# Varying an antibody against Rpo11

The surface this antibody covers is made of several short strands, the loops around them and the edges of neighbouring helices. It mixes acidic and basic side chains with exposed backbone and a small hydrophobic patch. It belongs to Rpo11, a subunit of the DNA-directed RNA polymerase of Thermococcus kodakarensis.

Target sequence: MRIEVIRREENLLEFYLEGEDHTFANLLTETLHENEHVTFAGYTIEHPITMARKPRFKVVTDGKITPEKALEEAAQKIFDRAREVLEAWKAAIE

The binder is an antibody Fv, with residues numbered sequentially along each chain.

Starting design: VH: QVQLVQSGAEVKKPGSSVKVSCKASGGDFFEKNVSWVRQAPGQGLEYLGYINPRKDKARYNQKFKGRVTITADKSTSTAYMELSSLRSEDTAVYYCARPYSFGYGGGAFYYWGQGTMVTVSS VL: DVVMTQSPLSLPVTLGQPASISCRSSQSLVNSEGNNLLYWFQQRPGQSPRRLIYKASNRDSGVPDRFSGSGSGTDFTLKISRVEAEDVGVYYCMQGFELIDTFGQGTKLEIK

Structure prediction before any mutation:
């Protein structure tokens, strides 16, 4: 998984997320939108055959946090949710 | 360049409602919040709330809870603010505002509409 | 709610002299990234507000360099190094720390 930054402004970040497809891209987009300070998040796969694993993201914030901070918080939230599933499973099989 | 054009002045009776429009041009309407601020004659600025057009979600200053409704129409790039149960103290100029569209301008309230005078009198 | 307090509320100034406006918040305006979410606006008579300063100290494009913002945490200052006739109006600070922003009371700058 690699990030290639395309465009970076104070309240806007555009980047490719290499190695992921619609599954993770959709999860990341929806998680970003849970943040009140994220005013827009979306992705596209520009060439579905040649770039199927290179979604292009756009993240816009309201200026109260940066898009970089919002991305970091979304990634942490996804990690925490995966940990919660693990703990719930462990509890269920004990 | 972003421009915000508001609807014209209104005169209203106490207990009625007013709906002010704010048409945006020259920017990505659905990517950024639209905020509403008012100013009573000779008074300071007071924030009413905002809408995120992409999420179709609004948030309000608690002082106006239940009386203010903020909406957006993405197809016309227009935001609306409706204030109900009008009182004489609601007489004010109502502004819409949006954040800077490009670069390193940080935060909201960079672009302002021309203002809409709402007069509430019996 | 964050309360914003400006001082003075009225500021008569002689042309060409400096002016200083204070703004204090009831709580720190520093976000998780270390930015002070404090903004300054100018409203000339009969006009919509105009943003001058964002994030405490950054001038917006087209704002004369005689305007400067400083401070951090809870105490902030707007300075005009040399007041000109076009600077007449009301100046507001605003906190952007909470989801619903709040303004100071305003400082009316007049030429005496």
């Amino acid at each position: 998984m690699r990030i290639e930054v395309i465009r970076r402004e104070e309240n806007l970040l555009e980047f490719y997320l290499e190695g992921e497809d619609h599954t993770f891209a959709n999860l990341l987009t929806e998680t970003l939108h849970e943040n009140e300070h994220v005013t827009f998040a979306g992705y596209t796969i520009e060439h579905p055959i040649t770039m199927a694993r290179k979604p292009r993201f756009k993240v816009v914030t309201d200026g109260k946090i940066t898009p970089e901070k919002a991305l970091e918080e979304a990634a942490q939230k996804i990690f925490d949710r995966a940990r919660e599933v693990l703990e719930a499973w462990k509890a269920a099989i004990e | 360049q972003v421009q915000l054009v508001q609807s014209g002045a209104e005169v209203k009776k106490p207990g009625s409602s007013v709906k002010v429009s704010c048409k945006a041009s020259g920017g990505d309407f659905f990517e950024k919040n639209v905020s509403w601020v008012r100013q009573a004659p000779g008074q300071g600025l007071e924030y009413l709330g905002y809408i995120n057009p992409r999420k179709d979600k609004a948030r309000y200053n608690q002082k106006f809870k239940g009386r203010v409704t903020i909406t957006a129409d993405k197809s016309t790039s227009t935001a609306y603010m409706e204030l109900s149960s009008l009182r004489s103290e609601d007489t004010a100029v109502y502004y819409c505002a949006r954040p800077y569209s490009f670069g390193y301008g940080g935060g909201a309230f960079y672009y302002w509409g021309q203002g809409t005078m709402v007069t509430v009198s019996s | 709610d964050v309360v914003m307090t400006q001082s003075p509320l009225s500021l008569p100034v002689t042309l060409g002299q400096p002016a200083s406006i204070s703004c204090r918040s009831s709580q720190s305006l520093v976000n998780s990234e270390g930015n002070n979410l404090l903004y300054w606006f100018q409203q000339r008579p009969g006009q919509s507000p105009r943003r001058l300063i964002y994030k405490a100290s950054n001038r917006d494009s087209g704002v004369p360099d005689r305007f400067s913002g400083s401070g951090s945490g809870t105490d902030f200052t707007l300075k005009i190094s040399r007041v000109e006739a076009e600077d007449v109006g009301v100046y507001y600070c605003m906190q952007g720390f909470e989801l619903i922003d709040t303004f100071g009371q305003g400082t009316k700058l007049e030429i005496k």

All structures and binding outcomes here are computed predictions, and none has been checked by experiment. Each design makes one substitution in the best design so far, which changes only where stated. Antibody residues are marked heavy-chain or light-chain, and all others belong to the target.

1. Heavy-chain R54F replaces an arginine in CDR-H2 that rests against target F40. The substitution is predicted to boost binding greatly, and this becomes the best design so far. The phenylalanine packs against both H33 and F40, although heavy-chain Y50 loses its hydrogen bond to E36. A flat, uncharged ring probably suits these aromatic neighbours better than a flexible, charged side chain does.

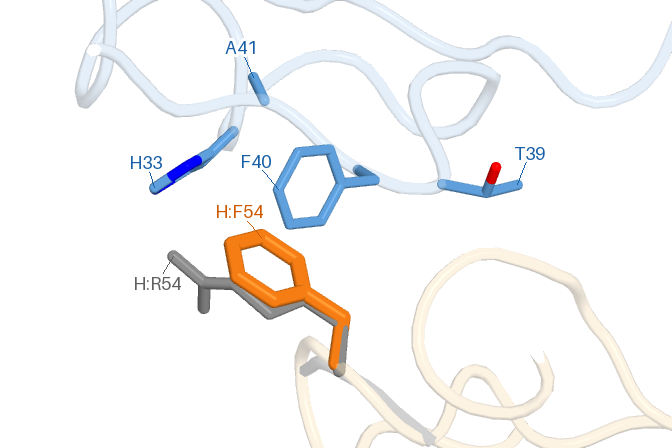
Heavy-chain R54F beside target H33, T39, F40 and A41, with the old side chain in gray, the new one in orange and target residues in blue. In every panel, a dashed line is a polar contact in that particular model; the text goes by what most predictions agree on, which may be fewer bonds.

2. Heavy-chain E31F changes a CDR-H1 glutamate that forms a salt bridge with target K58, lies against F40 and hydrogen-bonds to T39 through its backbone. The result is a poorer predicted binder. The ring keeps the T39 and F40 contacts and leans on K58, but the salt bridge is gone, and heavy-chain K32 loses its packing with V60. New contacts from heavy-chain F102 to N11 and L12 apparently cannot make up for the missing charge pair.

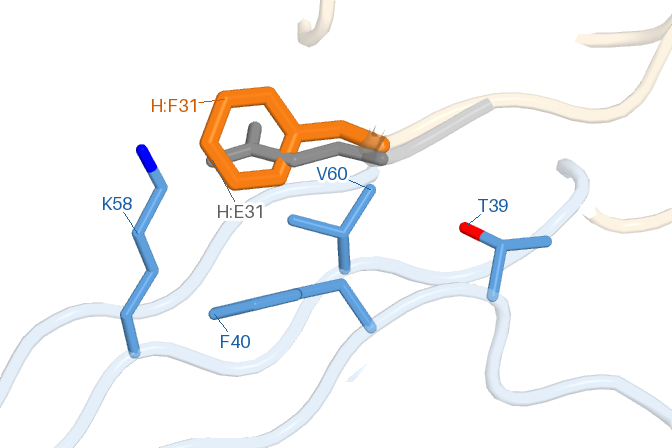
Heavy-chain E31F with target T39, F40, K58 and V60.

3. Heavy-chain F54Y adds a hydroxyl to the ring that sits against target H33 and F40. It is predicted to be neutral. Tyrosine preserves that packing and adds hydrogen bonds to H33 and the backbone of A41. These may only repay the cost of taking the hydroxyl out of water, leaving the ring to do the useful work.

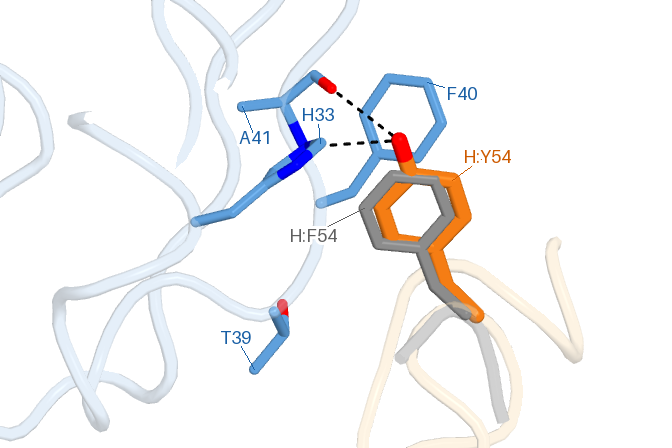
Heavy-chain F54Y with target H33, T39, F40 and A41.

4. Heavy-chain F54I exchanges the same ring, with its contacts to target H33 and F40, for a branched aliphatic side chain. By the model, this design is less likely to bind. Isoleucine only grazes T39 and F40, while heavy-chain F30 and N52 lose their packing on the same patch. Hydrophobicity alone seems insufficient here without the reach and flat face of an aromatic ring.

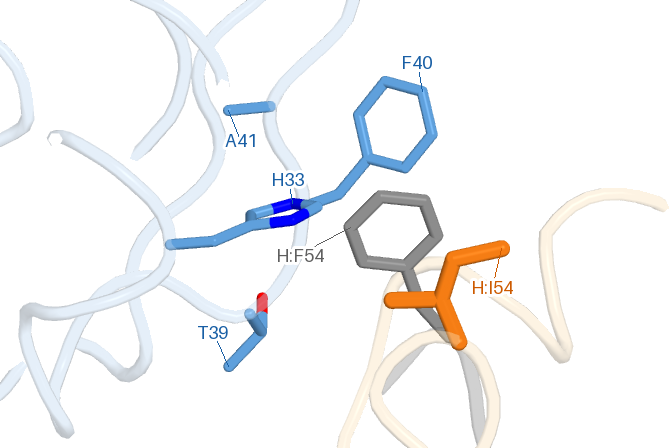
Heavy-chain F54I with target H33, T39, F40 and A41.

5. Heavy-chain K32H alters a CDR-H1 lysine that lies against target V60. It is predicted to be slightly beneficial and is carried forward. Histidine makes only glancing contact with T39 and V60, and the backbone of light-chain L99 gains a hydrogen bond to K64. The local contacts do not explain the gain, though shedding a positive charge in the neighbourhood of target K58 might help.

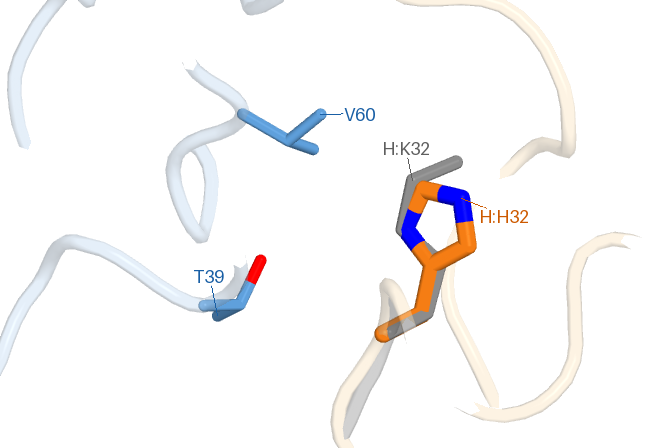
Heavy-chain K32H with target T39 and V60.

6. Heavy-chain F30I replaces a CDR-H1 phenylalanine in contact with target F40. Predicted binding is about the same. Isoleucine still packs against F40, while hydrogen bonds are gained and lost elsewhere. Unlike heavy-chain position 54, this position appears not to need a ring.

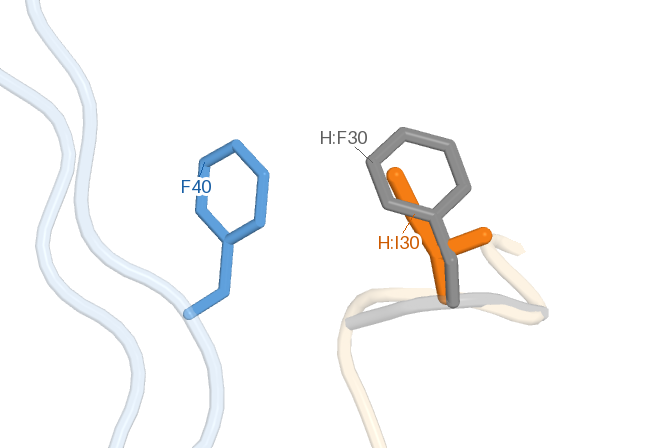
Heavy-chain F30I beside target F40.

7. Light-chain E33D shortens a CDR-L1 glutamate that hydrogen-bonds to the side chain and backbone of target T66 and packs against T66 and K69. This is predicted to diminish binding slightly. Aspartate holds on to T66 but no longer packs against K69, and light-chain hydrogen bonds to G63 and K64 also disappear. Since the charge is unchanged, the extra reach of glutamate is the likely difference.

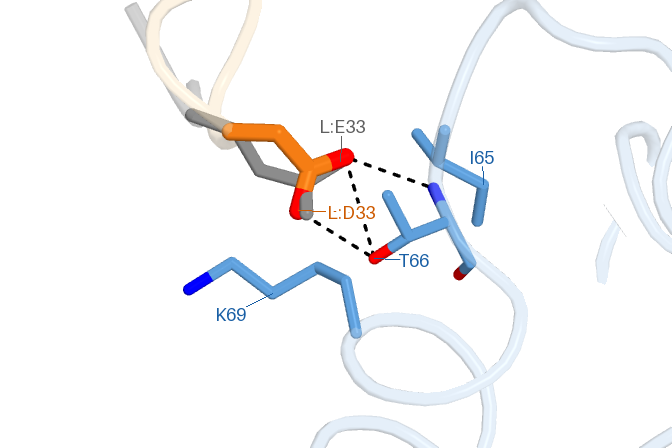
Light-chain E33D with target I65, T66 and K69.

8. Heavy-chain G103Y puts a large side chain on a CDR-H3 glycine whose backbone hydrogen-bonds to target E9, E10 and N11. The design is a slightly poorer predicted binder. Tyrosine spreads across R7, E9, L12 and V60 and hydrogen-bonds to K58, but of the original bonds it keeps only the one to the N11 backbone. The added packing may not quite compensate for disturbing the close fit of the loop.

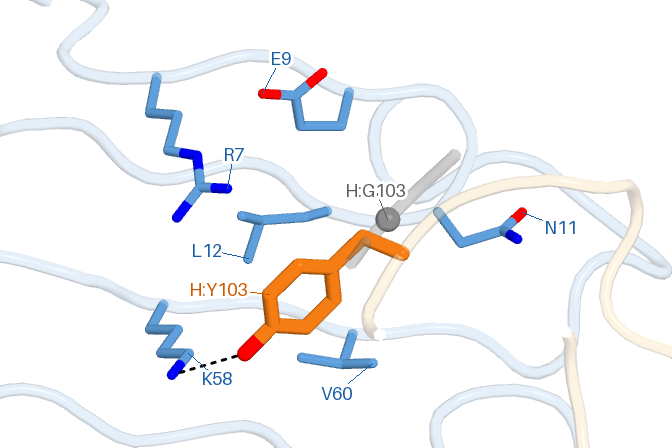
Heavy-chain G103Y among target R7, E9, N11, L12, K58 and V60.

9. Heavy-chain G103S gives a small polar side chain to that same glycine, the partner of target E9, E10 and N11. The substitution is predicted to be neutral. Serine merely brushes E9, but the backbones of heavy-chain F102 and Y104 pick up hydrogen bonds to R7 and N11, respectively. The loop seems able to accommodate a small residue by passing its bonds to the neighbours.

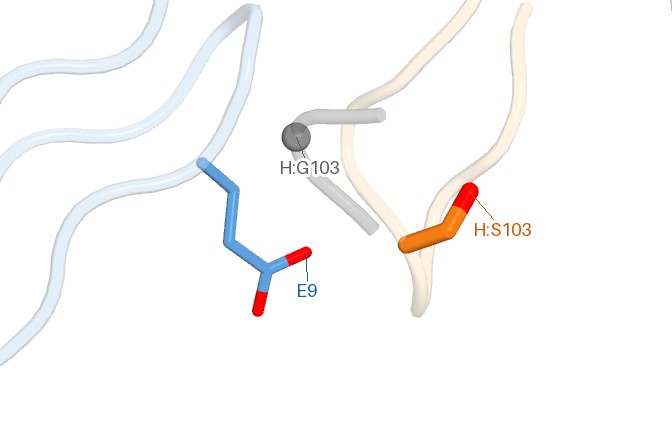
Heavy-chain G103S near target E9, with the old binder laid onto the new pose.

10. Heavy-chain R59N replaces a CDR-H2 arginine that forms a salt bridge with target E36. By the model, the design is about as likely to bind as before. Asparagine has no lasting contact with the target, while heavy-chain G107 gains a backbone hydrogen bond to D62. The salt bridge may be worth little overall, as is common when water competes for the charges.

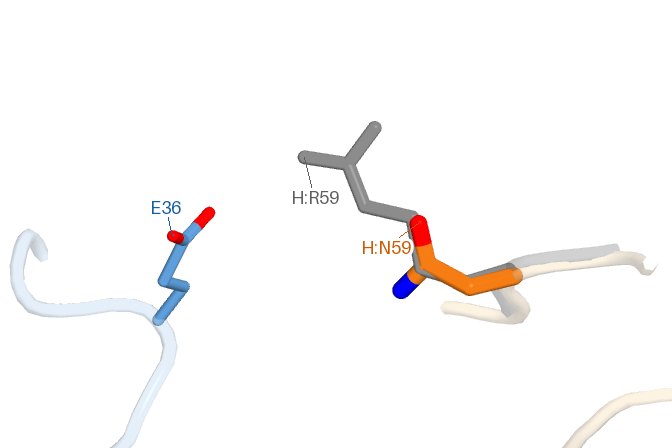
Heavy-chain R59N near target E36.

11. Heavy-chain G107Q changes a CDR-H3 glycine that lightly touches target N11, D62 and G63. Predicted binding hardly moves. Glutamine just reaches E10, and the interface rearranges: heavy-chain D28 gains a salt bridge with K58, while light-chain K55 loses one with E10. Such gains and losses plausibly cancel.

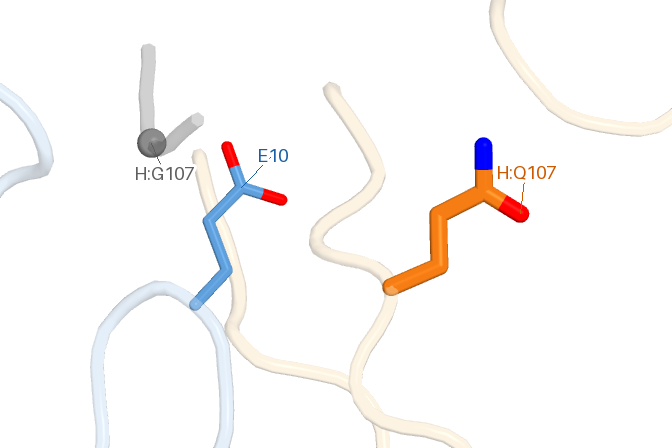
Heavy-chain G107Q near target E10, with the old binder superimposed on the new pose.

12. Heavy-chain F30L tries another aliphatic residue in place of the CDR-H1 ring that meets target F40. It is predicted to be neutral. Leucine only skims T39 and F40, so even loose packing is tolerated. Taken with the isoleucine result, this suggests that the position contributes little to the hold on F40.

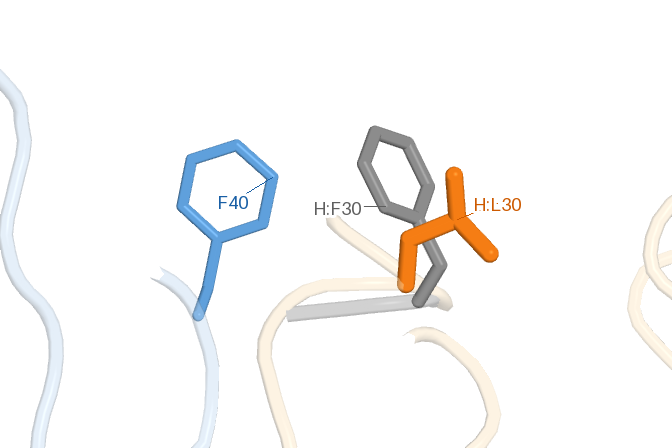
Heavy-chain F30L beside target F40.

13. Heavy-chain G107E introduces a carboxylate at the glycine bordering target N11, D62 and G63. The substitution is predicted to be deleterious. Glutamate packs against G63, while heavy-chain G103 loses its bonds to N11 and light-chain E33 loses its bond to the T66 backbone. Because the similarly sized glutamine is tolerated, the likely problem is negative charge near target D62 and E10.

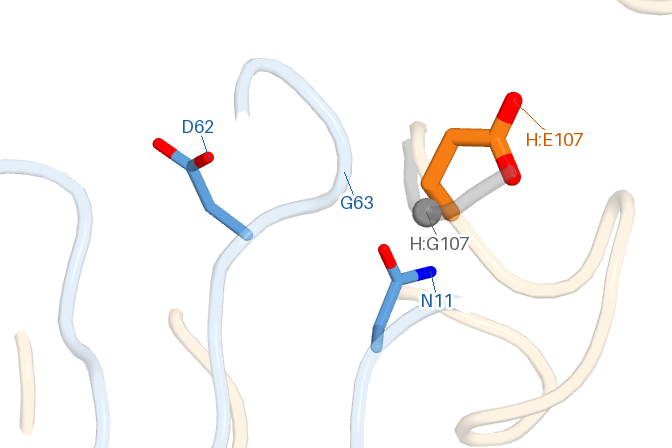
Heavy-chain G107E with target N11, D62 and G63.

14. Heavy-chain N52S shortens a CDR-H2 asparagine that packs against target T39 and hydrogen-bonds to its backbone. The design is a comparable predicted binder. Serine scarcely reaches T39, but heavy-chain F54 now packs against that threonine, which may offset the loss.

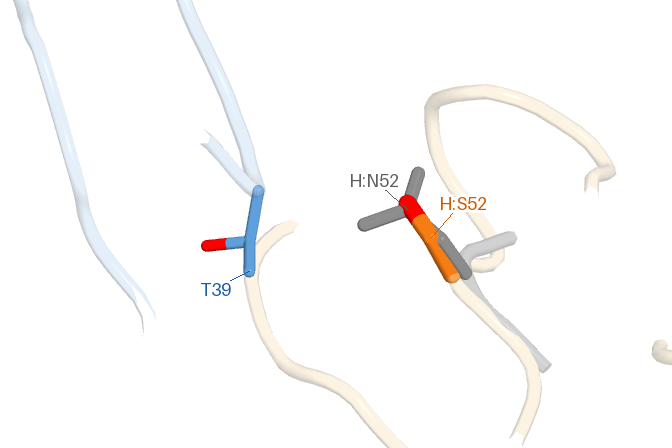
Heavy-chain N52S beside target T39.

15. Light-chain Y54A trims a framework tyrosine that has only marginal contact with target E10. The predicted effect is neutral. Alanine makes no consistent contact, and elsewhere the changes run both ways, with heavy-chain Y104 gaining contacts to R7 and E9 as heavy-chain G103 lets go of N11. The light-chain tyrosine is probably too peripheral to matter much.

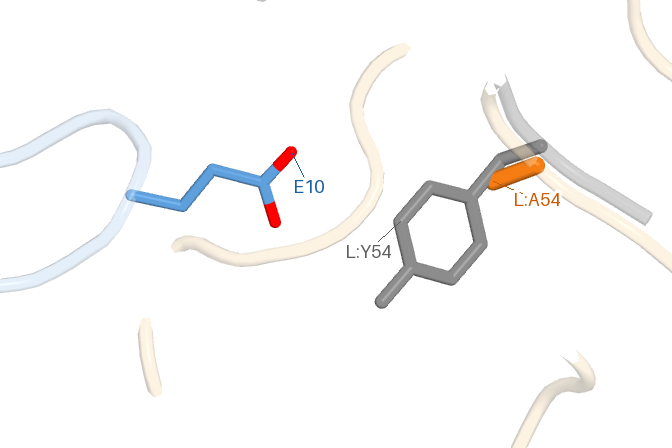
Light-chain Y54A near target E10.

16. Heavy-chain H32N replaces the histidine sitting loosely by target T39 and V60. Predicted binding stays about level. Asparagine touches the same residues just as lightly. This fits the idea that the small benefit in design 5 comes from removing lysine, with nothing special owed to the histidine ring.

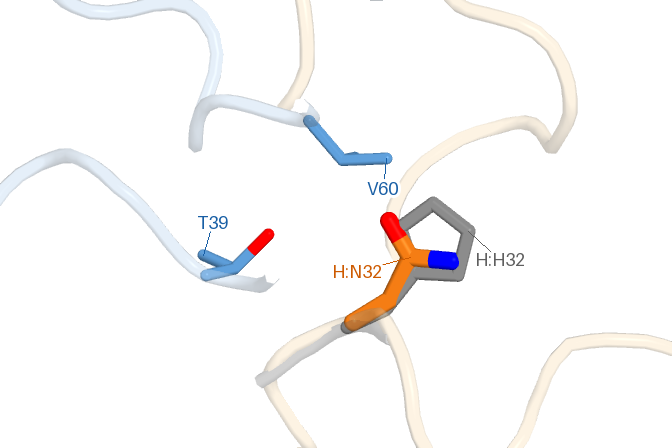
Heavy-chain H32N with target T39 and V60.

17. Heavy-chain F102G removes a CDR-H3 side chain that grazes target R7 and E9. The result is a better predicted binder and becomes the best design so far. Glycine lies lightly against R7, E9 and L12, and nothing else changes noticeably, so the contacts offer no clear explanation. One possibility is that a bulky hydrophobic ring, poorly seated beside charged residues, hinders the loop.

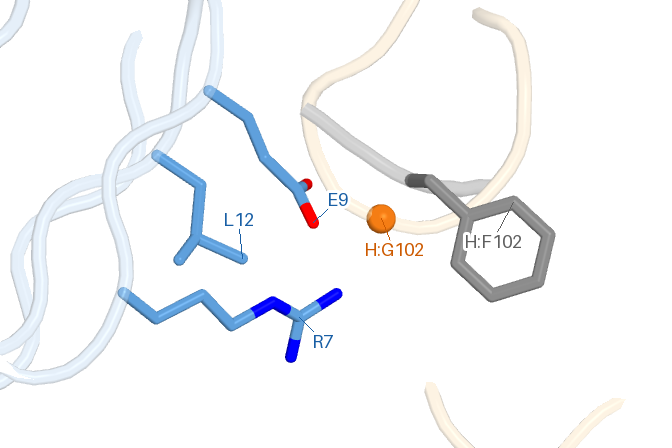
Heavy-chain F102G with target R7, E9 and L12.

18. Heavy-chain G102N adds a small amide side chain to the new glycine next to target R7, E9 and L12. It is predicted to be neutral, and glycine stays. Asparagine makes similarly faint contact with the same residues. The gain in design 17 therefore seems to reflect the absence of phenylalanine more than any need for the flexibility of glycine.

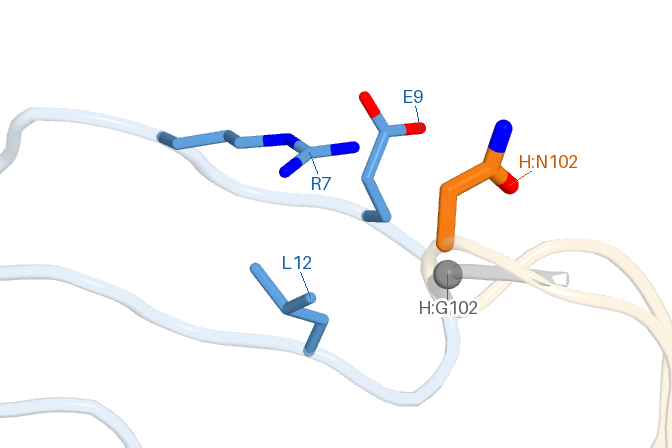
Heavy-chain G102N with target R7, E9 and L12.

The best overall is design 17, which carries heavy-chain K32H/R54F/F102G. It is a far better predicted binder than the starting design, and its interface is modelled with confidence.

Final design: VH: QVQLVQSGAEVKKPGSSVKVSCKASGGDFFEHNVSWVRQAPGQGLEYLGYINPFKDKARYNQKFKGRVTITADKSTSTAYMELSSLRSEDTAVYYCARPYSGGYGGGAFYYWGQGTMVTVSS VL: DVVMTQSPLSLPVTLGQPASISCRSSQSLVNSEGNNLLYWFQQRPGQSPRRLIYKASNRDSGVPDRFSGSGSGTDFTLKISRVEAEDVGVYYCMQGFELIDTFGQGTKLEIK

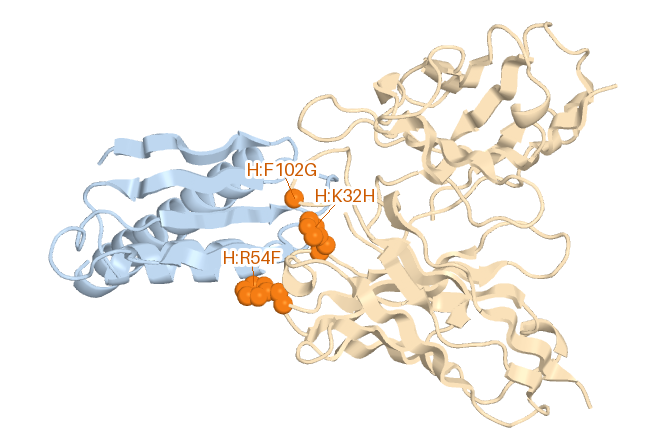
The final complex, with the target in pale blue, the binder in pale orange and the side chains that differ from the start as orange spheres.

On this face of Rpo11, the predictions most strongly favor an aromatic ring at heavy-chain position 54, where phenylalanine or tyrosine can cover target H33 and F40. Nearby they favor the glutamate at heavy-chain 31, paired with K58. Light-chain 33 does slightly better as a glutamate, long enough to span T66 and K69. In CDR-H3, small residues are preferred along the target stretch from R7 to L12: glycine or asparagine at heavy-chain 102, and glycine or serine at heavy-chain 103.

The final model also surrounds target K64 with light-chain N31, L37, G96, E98 and D101, the last forming a salt bridge, and has heavy-chain K55 bonded to the backbone of target H33, N35 and V38. These positions are never varied, so their importance is inferred from structure alone. Heavy-chain 30, 52 and 59 and light-chain 54 tolerate the substitutions tried.

The predictions argue against arginine or isoleucine at heavy-chain 54, phenylalanine at heavy-chain 31 or 102, and a negative charge at heavy-chain 107. More mildly, they disfavor lysine at heavy-chain 32 and tyrosine at heavy-chain 103, even though each packs against more of the target than the preferred residue does.